The target is a LysR substrate-binding domain-containing protein from Pseudomonadota.

Target sequence: MPLDMIAVPFGGPLRFLTVAAPDYLASHPAPTVPDELRSHRCIRQRLPSGKLYQWEFEQAGEIRTVDVPVVLTLDHNGMMVEAAVAGMGIAYVTEKAAAEAVQKGKLVLVLESWCPPASGLCLYYPGRRHVPAGLRAFIDVLSAQLPN

Starting antibody Fv, numbered sequentially along each chain: VH: EVQLQESGPSLVKPSQTLSLTCSVTGDSVTKGMNSWIRKFPGNKLEYMGYIYETGSISYHPSLKSRISITRDTSKNQYYLQLNSVTTEDTATYYCARGHLDYWGQGTSVTVSS VL: DIVLTQSPATLSVTPGDSVSLSCRASQSIQVFVHWYQQKSHESPRLLIKYASILQSGIPSRFSGSGSGTDFTLSINSVETEDFGMYFCQQVYNPSHTFGGGTKLEIK

Predicted structure:
């Protein structure tokens, strides 16, 4: 019997963007579809598990994961933004992490129409349609502590 | 030095297929973005499509049903095939690469009934 | 799809004049615009990448500016060799659309 999954949103919207410096793009034609990333220098995020964060893209309801070549692996969005500003490649970072560099023109968005819309974080649990009161209280505490 | 040269027929009859070849020297056809562009009478440019290094292909939406772009790595060539041509396909056809910083000389194709 | 509108269609000038050519996109394309020159009987030549990056070998009298929807190619002190067609191109999405062109001609 299929298990009904209940998604409970918590935290504010989070959007990932692919960004690059104009000087990098002057030597490496900007990708216009995600598959083209396979010929680019990519700055990837290493997770605490040791795995690399997957790059996901969406257009017209289709979700794609692209296995991109690694030029540099970092574990913090701030350092990834700095590496991208230095022209080392394309980075996949949160919109918030890139905001200042983009506003200043140091970075531009590549594949902008392919980057998924902002979405919040969710907890998933198997169960019926109602969230247990204890889980609700836990989510409320976490949400009150997170910035928007 | 990267060089591009278009070749193919200069005259094609309506309803036939136009087939053009771009011969690349000085670099591999498996690198970068390999494009076809055409210039109509009246000095209008149309980006027809490309085949990318990864094999990814994109076509202009108005041409999607009748265009094909392919490559042959052993000959270092890439190709344009345009089916069911009409007189409106009369143009100078260019191959180009990269940021379109490398262009062939162009080949004039007339579609005449 | 993204439409690029170039204006004016024809611009008549005397050598030595400074000119600006306009390219307007139907939606924001950030800085993903290239500019080309095409003289009679020649292939197009890339002038500017990504709105403002001047290509190697292009005279410094050429410059580009703009972002979002409005882009400008400027030629400071036009020379006789500059007459011809000028095209903008969006490279924001895969269709890579060209503008309709501006003809720069001698007055």
């Amino acid at each position: 019997m299929p298990l009904d999954m209940i998604a409970v949103p918590f935290g504010g919207p989070l959007r990932f963007l692919t960004v690059a410096a104009p000087d990098y793009l002057a030597s490496h034609p900007a990708p216009t579809v995600p598959d083209e990333l396979r010929s680019h220098r990519c700055i990837r995020q290493r997770l605490p598990s040791g795995k690399l964060y997957q790059w996901e893209f969406e257009q017209a309801g289709e979700i794609r994961t692209v296995d991109v070549p690694v030029v540099l692996t970092l574990d913090h969005n701030g350092m990834m933004v700095e590496a991208a500003v230095a022209g080392m490649g394309i980075a996949y970072v949160t919109e918030k992490a890139a905001a200042e560099a983009v506003q200043k023109g140091k970075l531009v968005l590549v594949l902008e129409s392919w980057c998924p819309p902002a979405s919040g974080l969710c907890l998933y649990y198997p169960g019926r349609r109602h969230v247990p009161a204890g889980l609700r209280a836990f989510i409320d505490v976490l949400s009150a502590q997170l910035p928007n | 030095e990267v060089q591009l040269q278009e070749s193919g027929p200069s005259l094609v009859k309506p309803s036939q297929t136009l087939s053009l070849t771009c011969s690349v020297t000085g670099d591999s056809v498996t690198k970068g973005m390999n494009s076809w562009i055409r210039k109509f009478p009246g000095n209008k440019l149309e980006y027809m499509g490309y085949i990318y290094e990864t094999g990814s292909i994109s076509y202009h939406p108005s041409l999607k049903s009748r265009i094909s772009i392919t490559r042959d790595t052993s000959k270092n060539q890439y190709y344009l095939q345009l089916n069911s041509v009409t007189t409106e396909d009369t143009a100078t056809y260019y191959c180009a690469r990269g940021h379109l910083d490398y262009w062939g000389q162009g080949t004039s194709v007339t579609v005449s009934s | 799809d993204i439409v690029l509108t170039q204006s004016p269609a024809t611009l008549s000038v005397t050598p030595g004049d400074s000119v600006s050519l306009s390219c307007r996109a139907s939606q924001s394309i950030q800085v993903f615009v290239h500019w080309y020159q095409q003289k009679s009987h020649e292939s197009p030549r890339l002038l500017i990448k990504y709105a403002s990056i001047l290509q190697s070998g292009i005279p410094s009298r050429f410059s580009g500016s703009g972002s979002g929807t409005d882009f400008t190619l400027s030629i400071n002190s036009v020379e006789t060799e500059d007459f011809g067609m000028y095209f903008c191109q969006q490279v924001y999405n895969p269709s890579h659309t060209f503008g309709g062109g501006t003809k720069l001609e001698i007055k």

All structures and changes in binding described here come from computation, not experiment.

With VL Y92→H, the binder is predicted to grip the target about the same. The CDR-L3 tyrosine lies against target E112 and hydrogen-bonds to it, whereas the smaller histidine only grazes target T32 and E112. VL Q30 also loses its hydrogen bond to E112. These polar contacts appear to be dispensable, and the starting design remains the parent sequence.

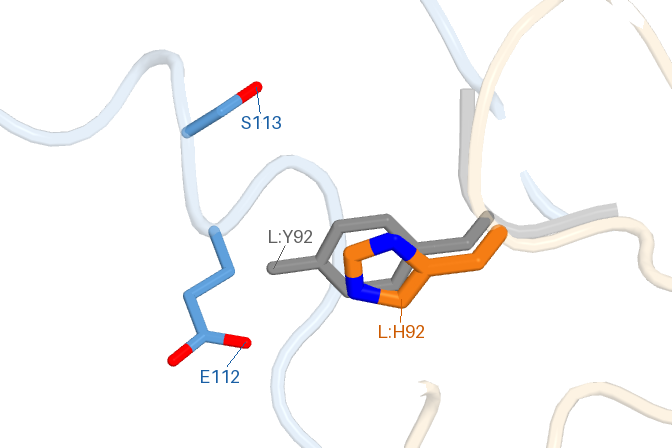
VL Y92→H beside target E112 and S113, with the old side chain gray, the new one orange and target residues blue. Only one of the repeated predictions is pictured each time, with dashes for its possible hydrogen bonds; only those that persist from model to model count as bonds in the text.

Under VL F32→M, predicted binding is essentially unaffected. The CDR-L1 phenylalanine covers a hydrophobic patch formed by target L25, A30, V108, L109 and V110, while methionine just brushes A30 and L109. Several hydrogen bonds disappear elsewhere, but VH M33 gains contact with target P29 and VH S56 with target E36, which may compensate. The swap is not kept.

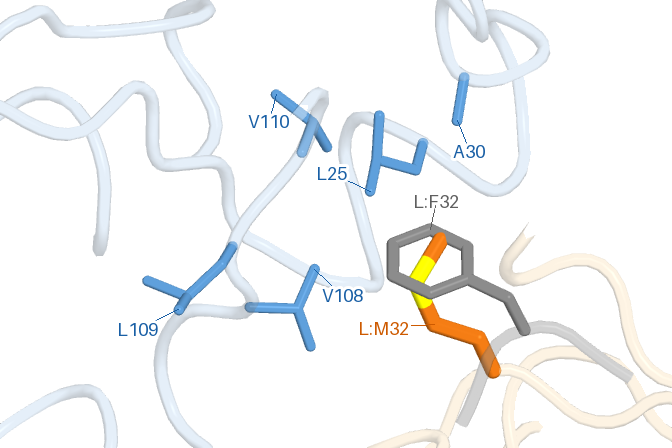
VL F32→M with target L25, A30, V108, L109 and V110.

With VL P94→S applied, binding is predicted to be enhanced. The CDR-L3 proline rests on T32 in a target loop, and serine touches that residue only lightly, so the direct contacts do not explain the gain. Removing proline's ring may give the backbone freedom to settle more comfortably. The parent sequence now carries VL S94.

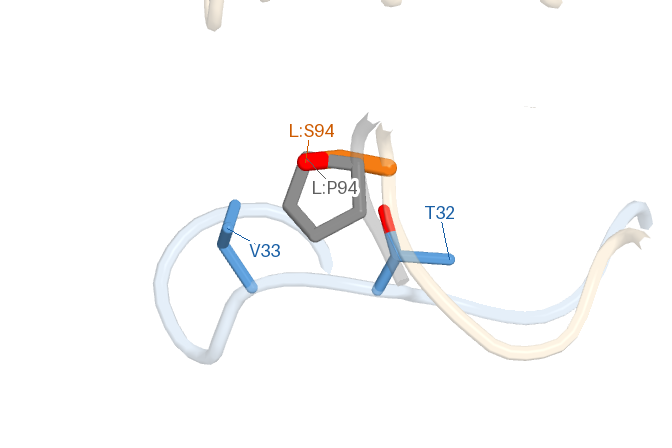
VL P94→S near target T32 and V33.

The VH Y52→A + VL Y50→K change seems, in the prediction, to hurt badly. In the current parent sequence, VH Y52 in CDR-H2 leans on target E36 and hydrogen-bonds to target H40 and the P29 backbone. VL Y50 in CDR-L2 covers target L25 and A26 and bonds to the backbone of L25 and A30. Alanine cannot reach as far, and lysine replaces a flat ring with a flexible, charged chain. The variant has no reliable modelled placement, and either swap could be responsible. Both are discarded.

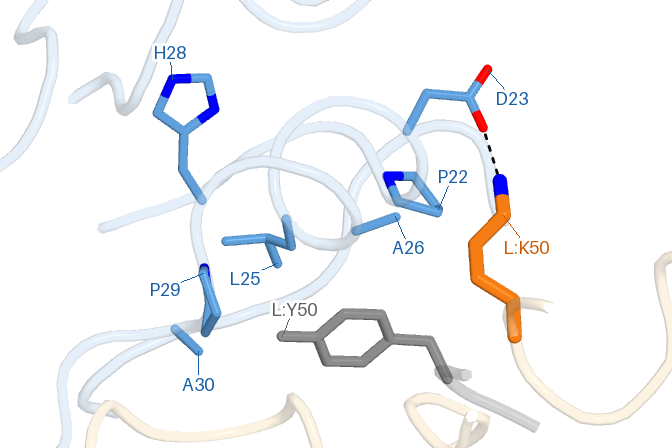
VL Y50→K with target residues including P22, L25, A26 and A30.

With VL Y92→K in place, the computed result is binding much like before. Lysine replaces the tyrosine's hydrogen bond and packing with a salt bridge to target E112, while VL Q30 loses its own bond to that glutamate. Pairing opposite charges brings no net benefit here, perhaps because water competes for both. The parent sequence keeps its tyrosine.

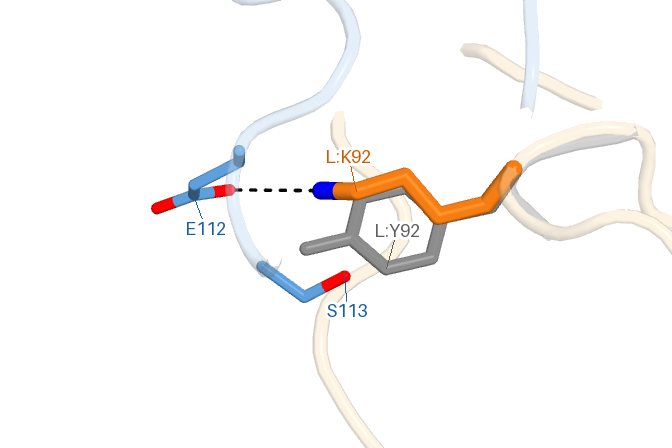
VL Y92→K beside target E112 and S113.

With VL Y50→I + VL Y92→G, the binder is predicted to grip the target far worse. Isoleucine contacts target P22, but gives up the tyrosine's packing on L25 and A26 and has no hydroxyl to bond to the target backbone. Glycine abandons target E112 and merely skims T32. Since VL 92 has tolerated other swaps, suspicion falls on VL 50, although glycine could also loosen CDR-L3. Neither swap is retained.

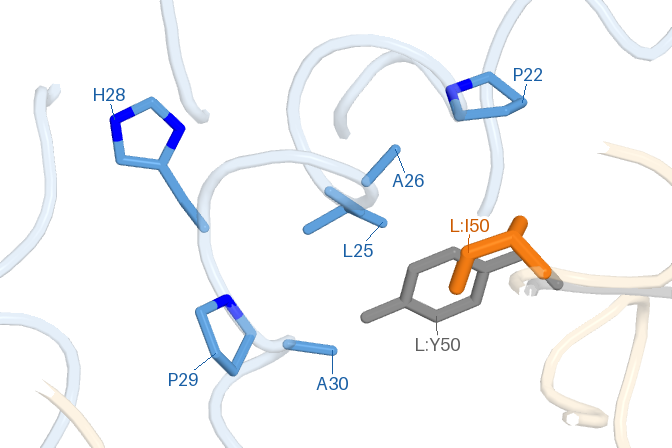
VL Y50→I with target residues including P22, L25, A26 and A30.

Under VH Y52→Q + VL S94→Y, predicted binding is much worse. Glutamine can form hydrogen bonds, but lacks the ring that lies along target E36 and holds a hydroxyl near P29 and H40. At VL 94, a bulky tyrosine replaces a serine that scarcely meets target T32, which could crowd the site. The complex cannot be modelled with confidence, so both explanations are conjecture, and the parent sequence stands.

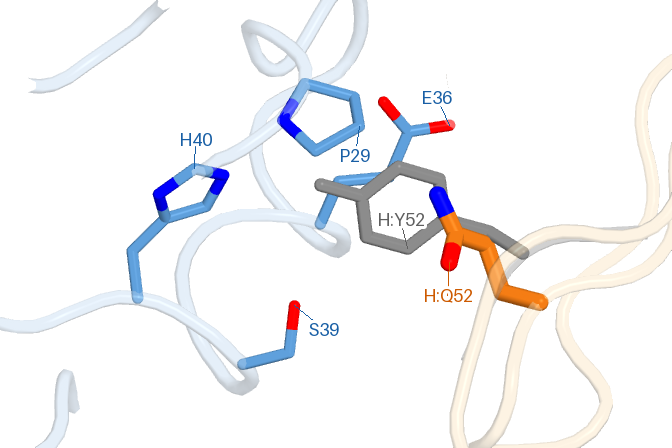
VH Y52→Q, with the variant laid onto the earlier design's pose, near target P29, E36, S39 and H40.

With VL Q30→L + VL I53→M applied, binding is expected to be sharply reduced. VL Q30 in CDR-L1 lies against target L109 and hydrogen-bonds to its backbone and to E112, bonds that leucine's side chain cannot make. VL I53 in CDR-L2 sits on P22 and A26 of a target helix, where the more flexible methionine may fit less snugly. No dependable bound arrangement emerges to tell the effects apart, and both swaps are dropped.

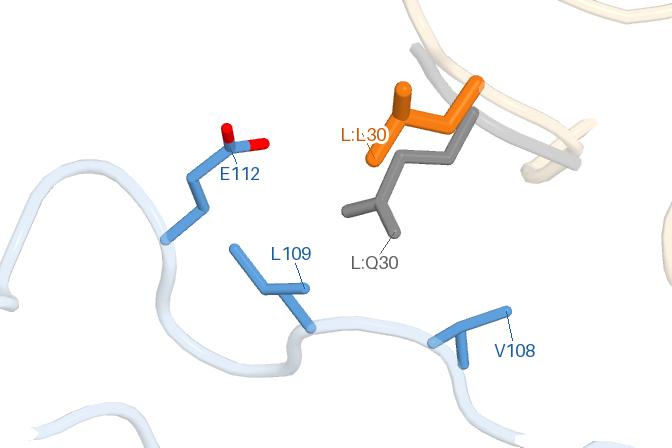
VL Q30→L, with the variant laid onto the earlier design's pose, near target V108, L109 and E112.

The VH Y50→E + VH Y52→R change is predicted to hurt severely. VH Y50 in CDR-H2 hydrogen-bonds to target T32 and E36 and rests against E36, so a glutamate here puts negative charge next to negative charge. Arginine at VH 52 forms a salt bridge with E36, but forfeits the tyrosine's bonds to target H40 and the P29 backbone. Repulsion and lost hydrogen bonds probably outweigh the new charge pair. The parent sequence retains both tyrosines.

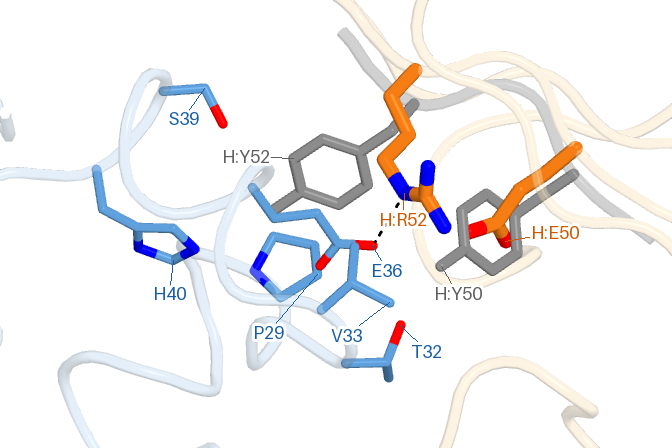
VH Y50→E + VH Y52→R with target residues including P29, T32, E36 and H40.

With VH Y50→N + VL Q30→V in place, the binder is modelled as binding far worse. Asparagine is uncharged, but probably too short to reproduce the tyrosine's bonds to target T32 and E36. Valine, like leucine earlier, removes the amide that bonds to the target L109 backbone. The variant's position on the target is uncertain, and the loss cannot be assigned to either swap. Neither goes forward.

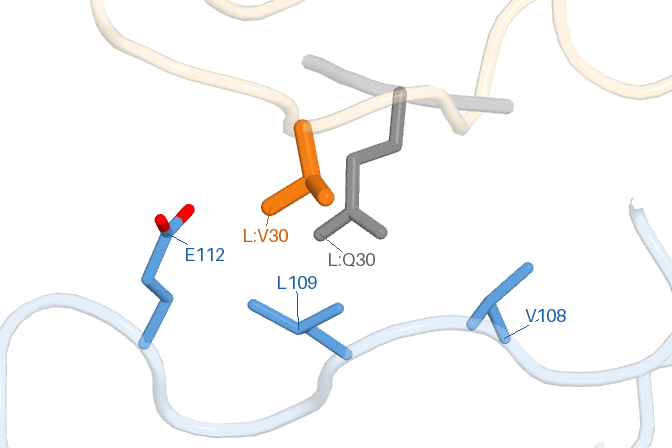
VL Q30→V near target V108, L109 and E112.

With VH G32→D + VH H99→N, the binder is predicted to grip the target better. In CDR-H3, histidine bonds to the target L25 backbone and lies against A26, S27 and P29. Asparagine keeps the L25 bond and P29 contact and adds a bond to the A26 backbone. Its compact amide may suit the end of this helix, where backbone groups are available for bonding. In CDR-H1, aspartate lightly touches target P29, where glycine has no consistent contact.

Elsewhere in this step, VH M33 gains contact with target P29 and VH T54 with E36, while VL Y50 loses its bonds to the target backbone and VL F32 its contact with L109. The credit belongs to the pair, and both swaps join VL S94 in the parent sequence.

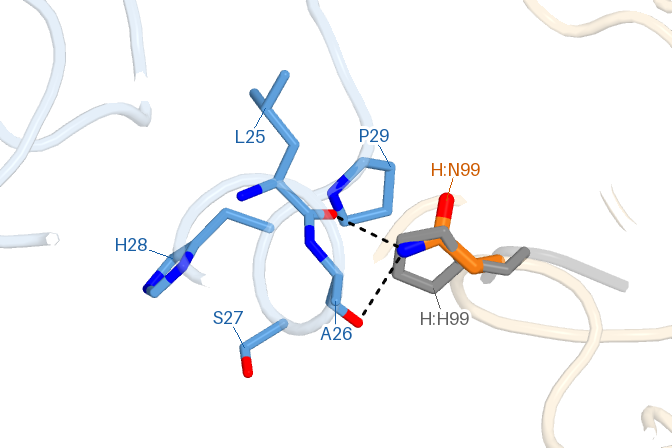
VH H99→N with target L25, A26, S27, H28 and P29.

Under VH G98→M, predicted binding is far worse. The CDR-H3 glycine only just reaches target P29, and methionine finds no lasting contact at all. VH M33 and VH Y52 both lose their hold on P29, despite some recovered VL contacts. A large side chain here may reshape the loop or displace its neighbours without offering the target anything in return. Glycine stays.

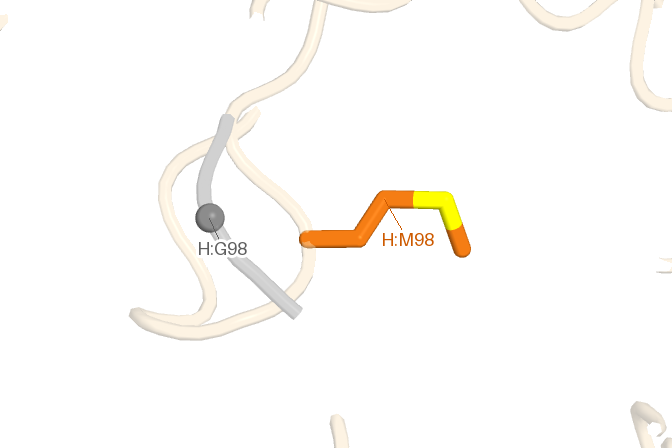
VH G98→M, with the old binder laid onto the new pose and no target residue close enough to be drawn.

With VH E53→D + VL Y92→H applied, binding is expected to be maintained. In CDR-H2, the shorter aspartate hydrogen-bonds to target S39, which glutamate simply rests against. Histidine at VL 92 gives up the bond to target E112 and stays in faint contact. The effects may cancel, or both may be small. The parent sequence is unchanged.

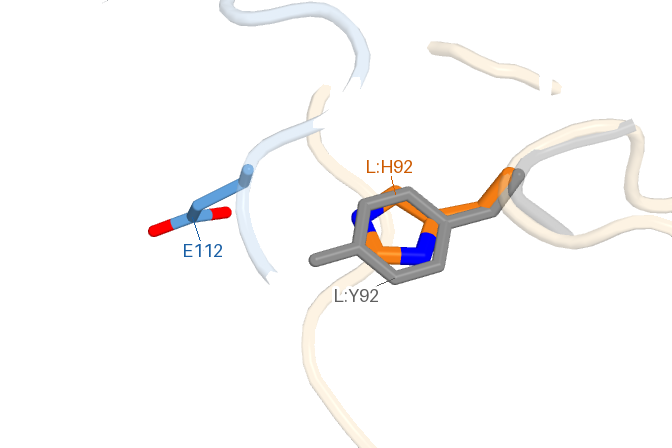
VL Y92→H beside target E112.

The VL Y92→H change, made alone on this parent sequence, seems to do next to nothing to predicted binding. The hydrogen bond to target E112 again gives way to glancing contacts with T32 and E112. This suggests that VH E53→D in the previous step is close to neutral too. The swap is left out.

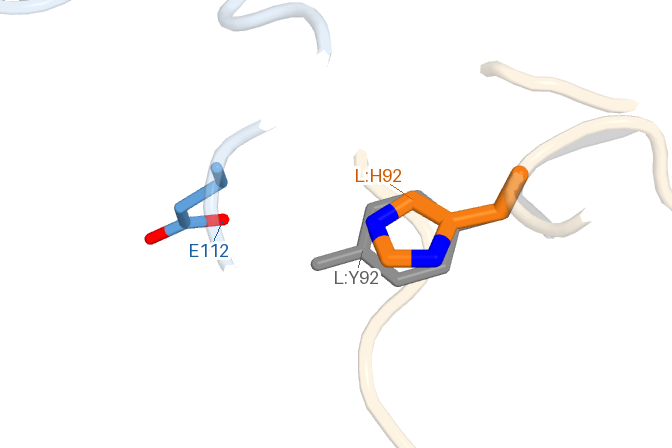
VL Y92→H and its neighbour, target E112.

With VH T54→I in place, the binder is predicted to bind about equally well. The CDR-H2 threonine lies along a target helix at E36, R38 and S39. Isoleucine extends that contact to D35, while VH S56 loses its packing against E36. Extra hydrophobic bulk probably earns little on such a polar surface, and threonine is retained.

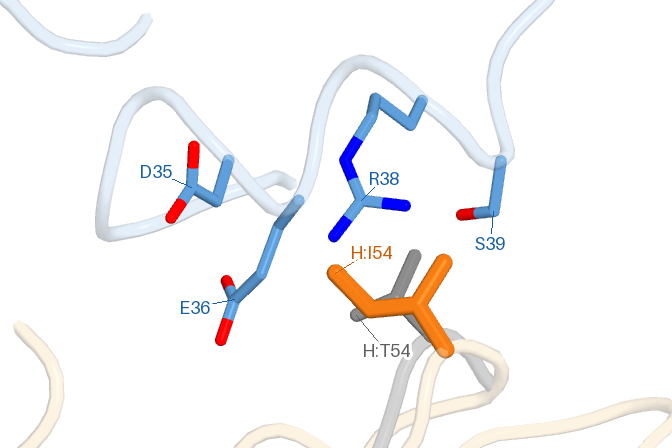
VH T54→I with target D35, E36, R38 and S39.

With VH D32→N + VH Y50→R, the binder's computed grip on the target is far worse. Asparagine removes the charge from a residue only marginally in touch with target P29. Arginine might seem a natural partner for target E36, but it replaces the rigid ring and hydroxyl that engage both T32 and E36. No trustworthy complex is obtained. The tyrosine's loss is the likelier cause, though the aspartate may matter too, and both swaps are set aside.

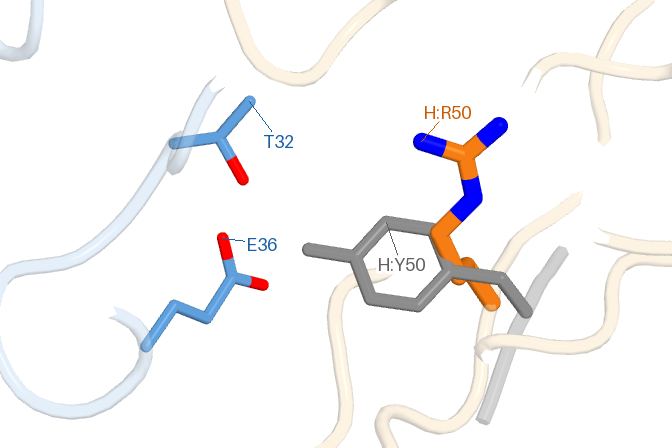
VH Y50→R near target T32 and E36.

Under VH Y52→V + VH G98→F, predicted binding is much worse. Valine still touches target E36, but cannot make the tyrosine's bonds to H40 and the P29 backbone. Phenylalanine does reach target P29, and VL Y50 regains its backbone bonds, yet VH T54 and VH S56 lose contact with E36. Both the missing hydroxyl and the added bulk at VH 98 could contribute. The parent sequence is kept.

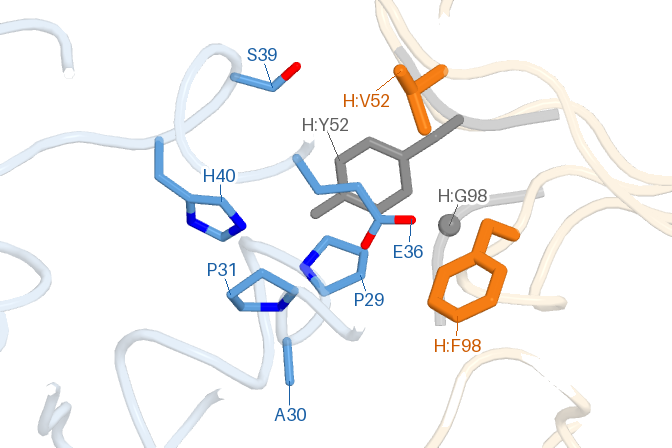
VH Y52→V + VH G98→F with target residues including P29, A30, E36 and H40.

The best design overall carries VH G32→D + VH H99→N + VL P94→S. It is predicted to bind far better than the starting design, with a confidently modelled interface.

Final sequence: VH: EVQLQESGPSLVKPSQTLSLTCSVTGDSVTKDMNSWIRKFPGNKLEYMGYIYETGSISYHPSLKSRISITRDTSKNQYYLQLNSVTTEDTATYYCARGNLDYWGQGTSVTVSS VL: DIVLTQSPATLSVTPGDSVSLSCRASQSIQVFVHWYQQKSHESPRLLIKYASILQSGIPSRFSGSGSGTDFTLSINSVETEDFGMYFCQQVYNSSHTFGGGTKLEIK

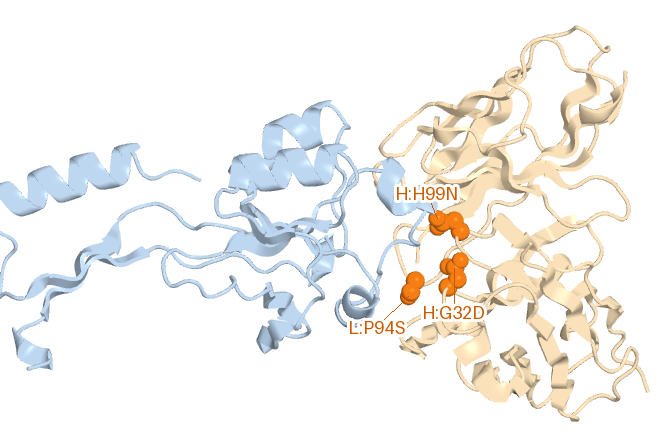
The whole final complex, with the target pale blue, the binder pale orange and the side chains that differ from the start as orange spheres.

Against this target, the predictions favor tyrosines at VH 50 and VH 52, whose rings flank target E36 while their hydroxyls reach T32, E36, H40 and the P29 backbone. They also favor tyrosine at VL 50, over target L25 and A26, and glutamine at VL 30, bonded to the target L109 backbone. Every replacement at these positions comes with a large predicted loss, but always alongside another swap, so their individual importance is inferred.

Around target L25 to P29, the predictions favor a compact amide at VH 99 paired with aspartate at VH 32, and glycine at VH 98. VL K49 and VL I53 also contact the target helix that holds D23 and A26. Beside target T32, serine is preferred to proline at VL 94.

There is more latitude at VL 92, VL 32, VH 54 and probably VH 53, where histidine or lysine, methionine, isoleucine and aspartate, respectively, leave predicted binding about level. The changes to avoid are bulk at VH 98, negative charge at VH 50 next to target E36, and trading the central tyrosines for short or charged side chains, even when a salt bridge is on offer.